# Antibody variants against a Leptospira STAS domain protein

The target is a STAS domain protein from the bacterium Leptospira.

Target sequence: MSETPETIEITPDLATLFNDYYAFRTVLMDAVAKKPKNIVLNLGGIPMMNSVAISSLVWFLKNARSQGISCTISAIHPDLLNTFEILNLKEYLDAQ

The binder is an antibody Fv of 234 residues, made of a heavy and a light variable domain.

Starting design: VH: QVQLVQSGAEVKKPGSSVKVSCKASGGTAKRYTISWVRQAPGQGLEYLGWILVEYGLTKYNEKFKGRVTITADKSTSTAYMELSSLRSEDTAVYYCARTDFINGFDDPLPYWGQGTMVTVSS VL: DVVMTQSPLSLPVTLGQPASISCRSSQSLVNHTGDNGLYWFQQRPGQSPRRLIYKASNRDSGVPDRFSGSGSGTDFTLKISRVEAEDVGVYYCMQEIQEIPTFGQGTKLEIK

In silico complex, binder last:
Amino acid sequence: MSETPETIEITPDLATLFNDYYAFRTVLMDAVAKKPKNIVLNLGGIPMMNSVAISSLVWFLKNARSQGISCTISAIHPDLLNTFEILNLKEYLDAQ
Amino acid sequence: QVQLVQSGAEVKKPGSSVKVSCKASGGTAKRYTISWVRQAPGQGLEYLGWILVEYGLTKYNEKFKGRVTITADKSTSTAYMELSSLRSEDTAVYYCARTDFINGFDDPLPYWGQGTMVTVSS
Amino acid sequence: DVVMTQSPLSLPVTLGQPASISCRSSQSLVNHTGDNGLYWFQQRPGQSPRRLIYKASNRDSGVPDRFSGSGSGTDFTLKISRVEAEDVGVYYCMQEIQEIPTFGQGTKLEIK
Repeated sequence: MSETPETIEITPDLATLFNDYYAFRTVLMDAVAKKPKNIVLNLGGIPMMNSVAISSLVWFLKNARSQGISCTISAIHPDLLNTFEILNLKEYLDAQ
Repeated sequence: QVQLVQSGAEVKKPGSSVKVSCKASGGTAKRYTISWVRQAPGQGLEYLGWILVEYGLTKYNEKFKGRVTITADKSTSTAYMELSSLRSEDTAVYYCARTDFINGFDDPLPYWGQGTMVTVSS
Repeated sequence: DVVMTQSPLSLPVTLGQPASISCRSSQSLVNHTGDNGLYWFQQRPGQSPRRLIYKASNRDSGVPDRFSGSGSGTDFTLKISRVEAEDVGVYYCMQEIQEIPTFGQGTKLEIK
């Protein structure tokens, strides 16, 4: 039996999201490929996202959840949470 | 309301560097980028890169990697673009432009500087 | 990278007649809110670019209502219902779905 993790934790930083979002997307896609039960995303250190980053994150959450993977946000910076609320995207931050 | 004022025209020799400044005034957004776009004579617009001023984070067009450096001084609301190893094909008008991030929206490039002519000739 | 292709590249128009400029992207520009990350700019002779249209179809403040943007996904159009002399210049589309935006080649509008 290969060692499939039950939970994978991901903690991006602001520089990665703005300067190398392909690397961030690769981390997310590699996590999905391992087919864990849970992916836990820590956004506590991310005060903002641009439109590209937001679109990538929302697409990722929808894609992983469609494969039966539980995706939760363990922490979120207050400014980023406010952004998702204003954009009417808060539903994606909730576990489904 | 945002005004972007750029430094004056420059004449440079091949192999040298140029540094263009862009001072922003009148804006209220805490988080914004200053982008640099150039236009060679009779040619289209070409994106060089940007800086997220509050955090000093930069991204460069790979075409220019290793030759372009973008910096900012947030205390004076001034961004700088330096292009090194100049060639005659770098002769262009260099524009700065600003994107604000307000209420979770980016608002790309409504504000442009007046442009800075950089001429590279031997 | 997202490639932006404009047509025509040169657009001679009789005063008072309509003009239409096409912009095609190599991939979809639809973002997280269903908006298109597509922008139109006008550059009059000797001037800096001016944004005309944001999110494919929204006019910026102060842009005459003879300008309209339409399209979604990969195919977009800028229309001028009646060309006036002040509309002479070069028009650019730009995508803002990637880290580094890219412009179309430009469409030069002239009065014939």

The site is mostly helical and spans three stretches of the target: Leu14 to Tyr22, Pro47 to Ser55, and Asp79 to Leu89. Binder residues carry H: or L: for the heavy or light chain, and target residues have no prefix. Numbering runs sequentially along each chain, without an antibody scheme.

Every structure and outcome here comes from comparing computer predictions, and none is measured. Each trial modifies the baseline, the best design so far.

## Trial 1: H:Leu57 to Val

If H:Leu57 to Val is introduced into CDR-H2, binding is predicted to weaken. The leucine rests against Leu14 and Ala15, while the valine variant cannot be placed reliably on the target. Valine is one carbon shorter and may struggle to reach this nonpolar patch.

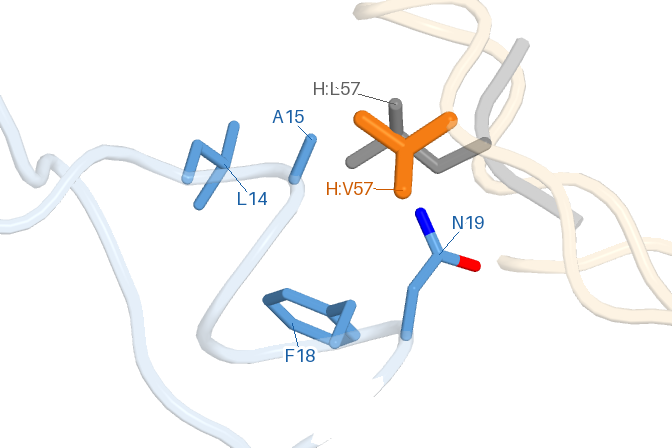
H:Leu57 to Val near Leu14, Ala15, Phe18 and Asn19, with the old side chain gray, the new one orange and target residues blue. Throughout, dashed lines are the polar contacts of just the one model drawn; the text counts only contacts that most of the models share.

## Trial 2: H:Gly104 to Val

Compared with the baseline, H:Gly104 to Val comes out far worse in the prediction. This CDR-H3 glycine just grazes Ile54, Thr83 and Leu87, and with valine there is no dependable model of the complex. A branched side chain may not fit here, or the loop may need a backbone shape that glycine adopts more easily.

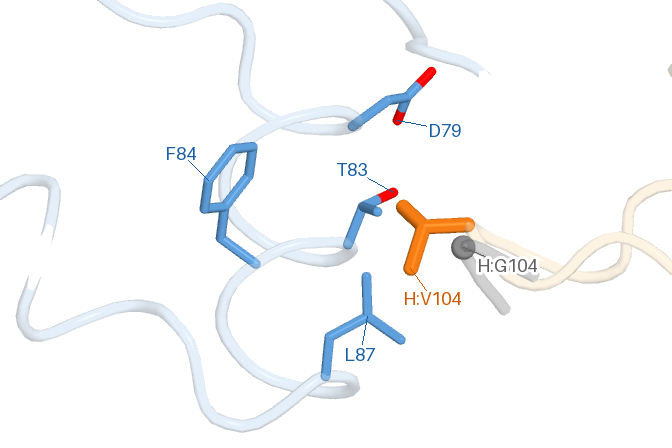
H:Gly104 to Val, overlaid on the baseline pose, with Asp79, Thr83, Phe84 and Leu87.

## Trial 3: H:Thr58 to Ala

For H:Thr58 to Ala, the predicted call is little change in binding. The CDR-H2 threonine only brushes Asn19, and alanine makes no consistent contact, so the side chain seems to contribute little. The starting design remains the baseline.

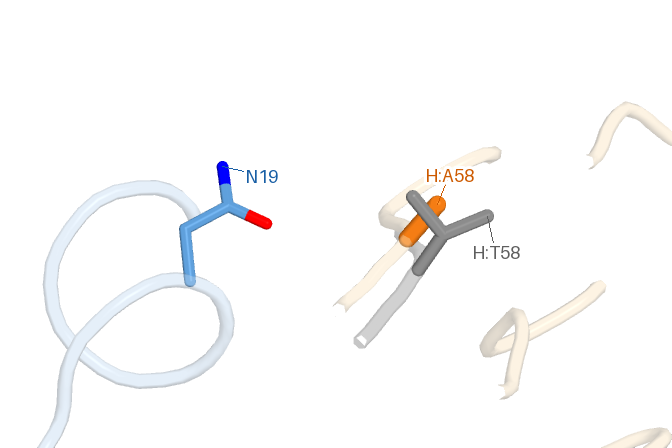
H:Thr58 to Ala beside Asn19.

## Trial 4: H:Leu57 to Ile and L:Glu96 to Pro

Against the baseline, H:Leu57 to Ile together with L:Glu96 to Pro is predicted to make a far better binder. Isoleucine keeps the contacts with Leu14 and Ala15 and adds Asn19, while nearby H:Tyr55 picks up Met48. In CDR-L3, the glutamate skims Ser51 and Val52, whereas proline has no lasting contact.

Isoleucine may fit the helix more closely, and proline may stiffen its loop or remove a poorly placed charge. The trial cannot separate their effects. Both replacements enter the baseline.

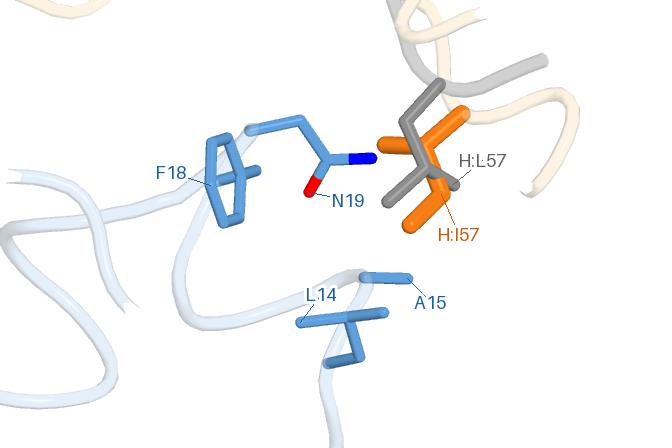
H:Leu57 to Ile with Leu14, Ala15, Phe18 and Asn19.

## Trial 5: H:Phe101 to Leu

H:Phe101 to Leu is expected to be detrimental to binding. The CDR-H3 ring spans Phe18, Met48 and Asn50, but leucine reaches only the first two. H:Tyr55 also loses Pro47 and Met48. The broad aromatic face probably covers this surface better, and phenylalanine stays.

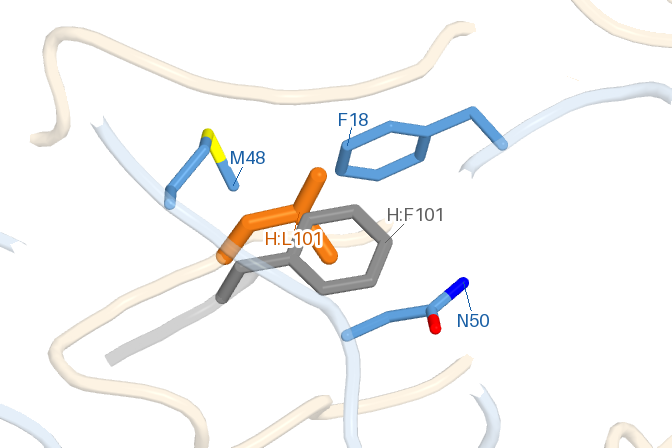
H:Phe101 to Leu with Phe18, Met48 and Asn50.

## Trial 6: H:Ile57 to Met

The thing to know about H:Ile57 to Met is that it greatly weakens the modelled interaction. Methionine still meets Leu14 and Ala15 but trades Asn19 for Phe18, and H:Lys59 loses its hydrogen bond to the Asn19 backbone.

Taken with the valine result, this suggests that being hydrophobic is not enough. Valine may be too short, and methionine too long and flexible.

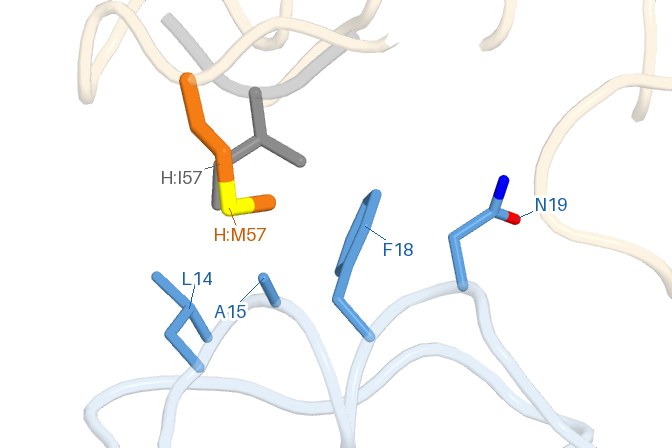
H:Ile57 to Met with Leu14, Ala15, Phe18 and Asn19.

## Trial 7: H:Leu52 to Tyr

If H:Leu52 to Tyr goes into the binder, predicted binding falls sharply. The CDR-H2 leucine lies against Phe18 and Met48, a good match for an aliphatic side chain. The tyrosine variant yields no trustworthy pose, so crowding by the larger ring is only a plausible explanation.

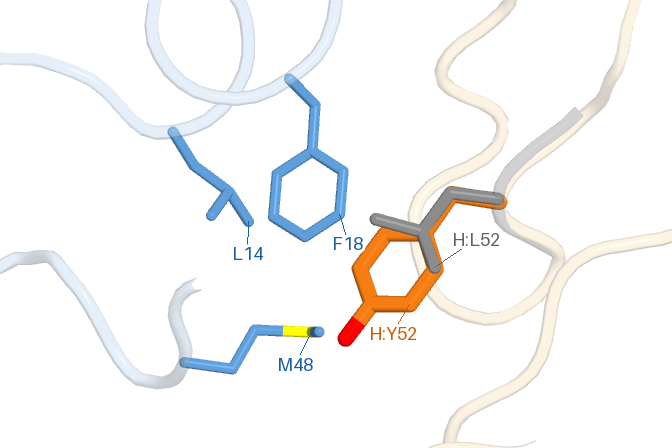
H:Leu52 to Tyr, overlaid on the baseline pose, with Leu14, Phe18 and Met48.

## Trial 8: L:Gln98 to Asp

Set beside the baseline, L:Gln98 to Asp is computed to be better, and it is carried forward. The CDR-L3 glutamine forms a hydrogen bond with Tyr22, while aspartate makes only glancing contact with Tyr21. The design thus improves while giving up a hydrogen bond, which the contacts do not explain.

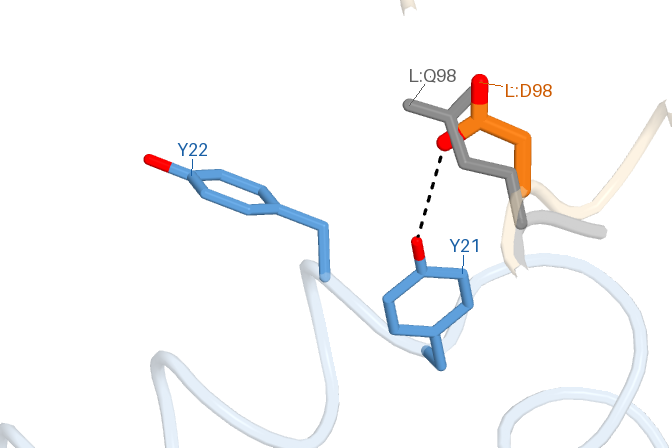
L:Gln98 to Asp beside Tyr21 and Tyr22.

## Trial 9: L:His32 to Asp

The prediction for L:His32 to Asp is much reduced binding. The CDR-L1 histidine leans on Ser55. Aspartate keeps that contact and adds a salt bridge with Arg25 and a hydrogen bond to Ser56, and L:Thr33 now meets Ser55 too.

However, L:Glu99 loses both its packing against Tyr21 and its hydrogen bond to that residue's backbone. That loss may outweigh the new polar contacts, which must also repay the cost of shedding water. Histidine stays.

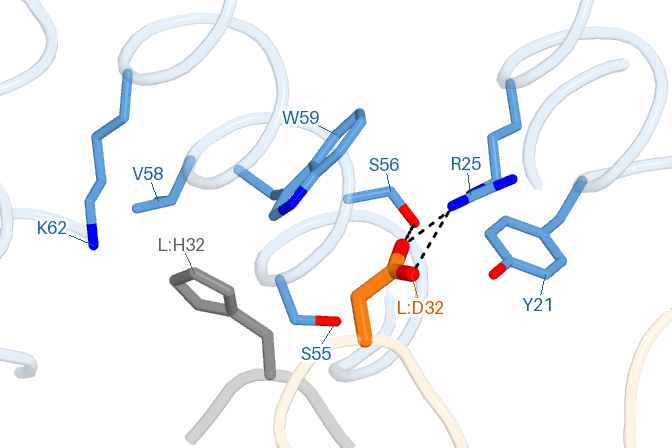
L:His32 to Asp with target residues including Tyr21, Arg25, Ser55 and Ser56.

## Trial 10: H:Asn103 to Pro

H:Asn103 to Pro is predicted to leave a far poorer binder than the baseline. The CDR-H3 asparagine sits against Ile86, and proline touches both Ile86 and Thr83. Elsewhere, H:Thr33 gains contact with Phe18, L:His32 with Ser56, and L:Ile97 with Tyr21.

Meanwhile, Asn19 loses its hydrogen bonds with H:Thr58 and H:Lys59, along with its packing against the lysine. Proline restricts the backbone and may reshape the loop enough to shift the whole binder.

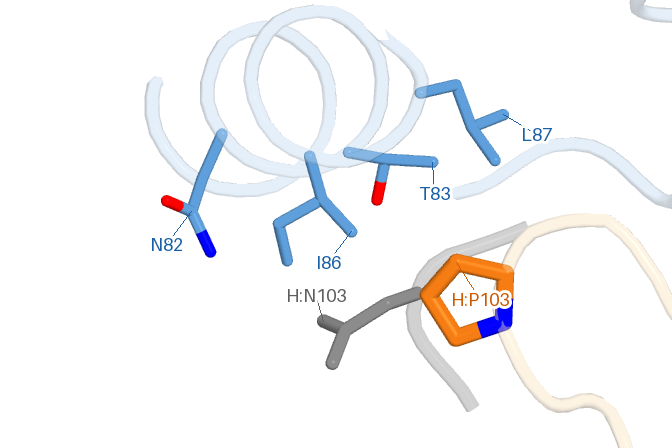
H:Asn103 to Pro with Asn82, Thr83, Ile86 and Leu87.

## Trial 11: L:Glu99 to Thr

Relative to the baseline, L:Glu99 to Thr is expected to hurt binding. This CDR-L3 glutamate lies along Asn19, Asp20 and Tyr21 and hydrogen bonds to the Tyr21 backbone. Threonine retains only Asn19, although H:Thr33 gains contact with Phe18.

The replacement removes a negative charge close to the negative Asp20, but glutamate's reach and hydrogen bond appear to be worth more than that relief.

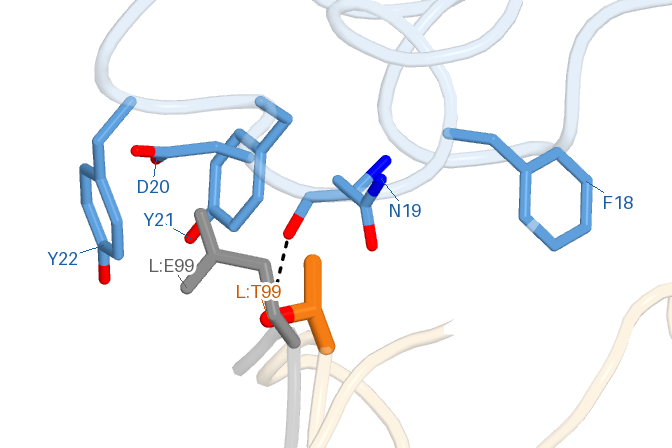
L:Glu99 to Thr with the target stretch from Phe18 to Tyr22.

## Trial 12: H:Asn103 to Leu

The main point about H:Asn103 to Leu is that it severely weakens the predicted interaction. Asparagine contacts Ile86, which would seem a natural partner for leucine, yet the variant has no reliable placement on the target. Perhaps the polar amide supports the loop in a way that a hydrocarbon cannot.

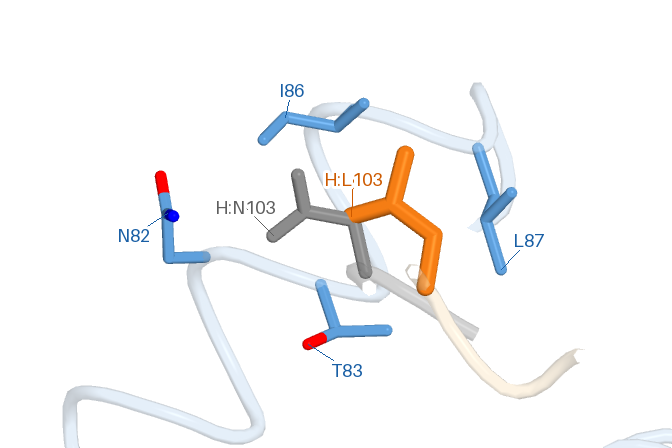
H:Asn103 to Leu with Asn82, Thr83, Ile86 and Leu87.

## Trial 13: H:Arg31 to Phe

With H:Arg31 to Phe in CDR-H1, binding is predicted to become much weaker. Arginine both lies against Met48 and forms a salt bridge with Asp79. Phenylalanine keeps Met48 and adds Pro47, but cannot pair with the acid.

H:Trp50 and L:Glu99 also lose contact with Asn19, and H:Tyr55 with Met48. The charge pair may therefore help to position the wider interface.

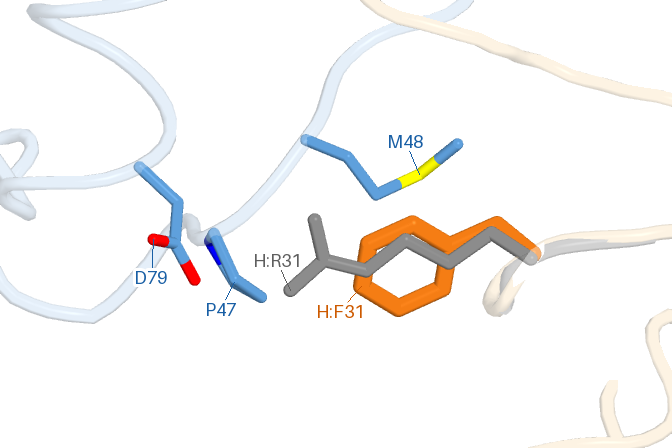
H:Arg31 to Phe with Pro47, Met48 and Asp79.

## Trial 14: H:Asn103 to Gly

Next to the baseline, H:Asn103 to Gly is computed to be far worse. Asparagine's packing against Ile86 gives way to faint contacts with Thr83, Ile86 and Leu87.

Rigid proline, nonpolar leucine and flexible glycine all fall well short here. Asparagine probably offers a combination of size, polarity and backbone preference that none of them matches.

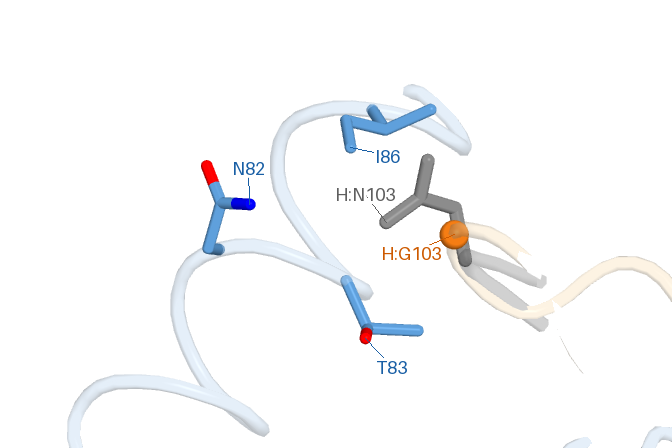
H:Asn103 to Gly with Asn82, Thr83 and Ile86.

## Trial 15: L:Gly37 to Leu

For L:Gly37 to Leu, the predicted call is enhanced binding, and the replacement is kept. The CDR-L1 glycine has no regular contact with the target, and leucine only just reaches Ser51. So light a contact hardly explains the gain, though leucine might fill space between the binder's loops and steady them.

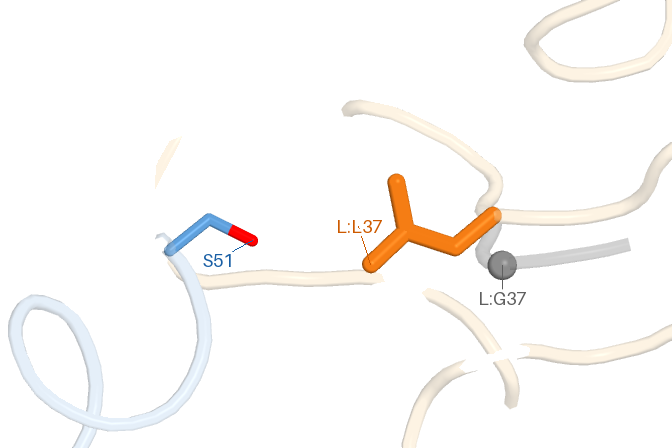
L:Gly37 to Leu near Ser51.

## The resulting design

The best design overall combines H:Leu57 to Ile, L:Gly37 to Leu, L:Glu96 to Pro and L:Gln98 to Asp. It is predicted to bind far better than the start, and its interface is modelled with confidence.

Final design: VH: QVQLVQSGAEVKKPGSSVKVSCKASGGTAKRYTISWVRQAPGQGLEYLGWILVEYGITKYNEKFKGRVTITADKSTSTAYMELSSLRSEDTAVYYCARTDFINGFDDPLPYWGQGTMVTVSS VL: DVVMTQSPLSLPVTLGQPASISCRSSQSLVNHTGDNLLYWFQQRPGQSPRRLIYKASNRDSGVPDRFSGSGSGTDFTLKISRVEAEDVGVYYCMQPIDEIPTFGQGTKLEIK

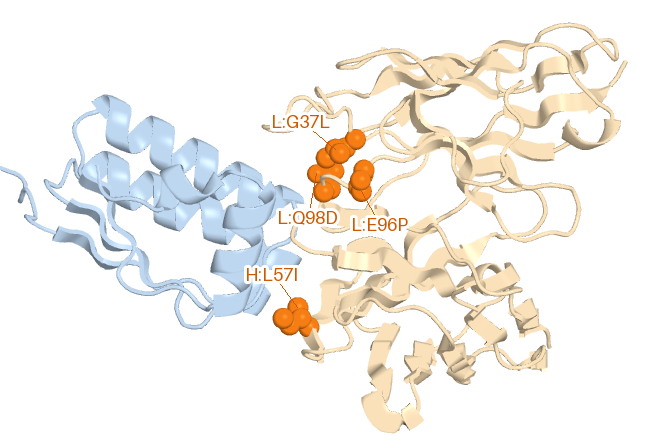
The whole final complex, with the target pale blue, the binder pale orange and the side chains that differ from the start as orange spheres.

## What this target wants from a binder

The predictions favor closely fitted nonpolar side chains over Leu14, Ala15, Phe18, Pro47 and Met48. The aromatic H:Trp50, H:Tyr55 and H:Phe101 share that surface with the medium-sized H:Leu52 and H:Ile57. Along the helix bearing Ile86 and Leu87, the models prefer asparagine at H:103 and glycine at H:104, next to H:Phe105 on Leu87.

The favored polar contacts pair H:Arg31 with Asp79, L:Glu99 with the Tyr21 backbone, L:His32 with Ser55, and H:Lys59 and the H:Thr58 backbone with Asn19. H:Asp106 also hydrogen bonds to Ser51, though no trial tests it. Positions with little direct contact deserve attention too, as leucine at L:37 and aspartate at L:98 each improve predicted binding.

The predictions argue against added bulk at H:52 or H:104, valine or methionine at H:57, and trading the ring at H:101 for leucine. They also disfavor removing the charged side chains at H:31 and L:99, or adding contacts in one place at the expense of the hydrogen bonds to Asn19 and Tyr21.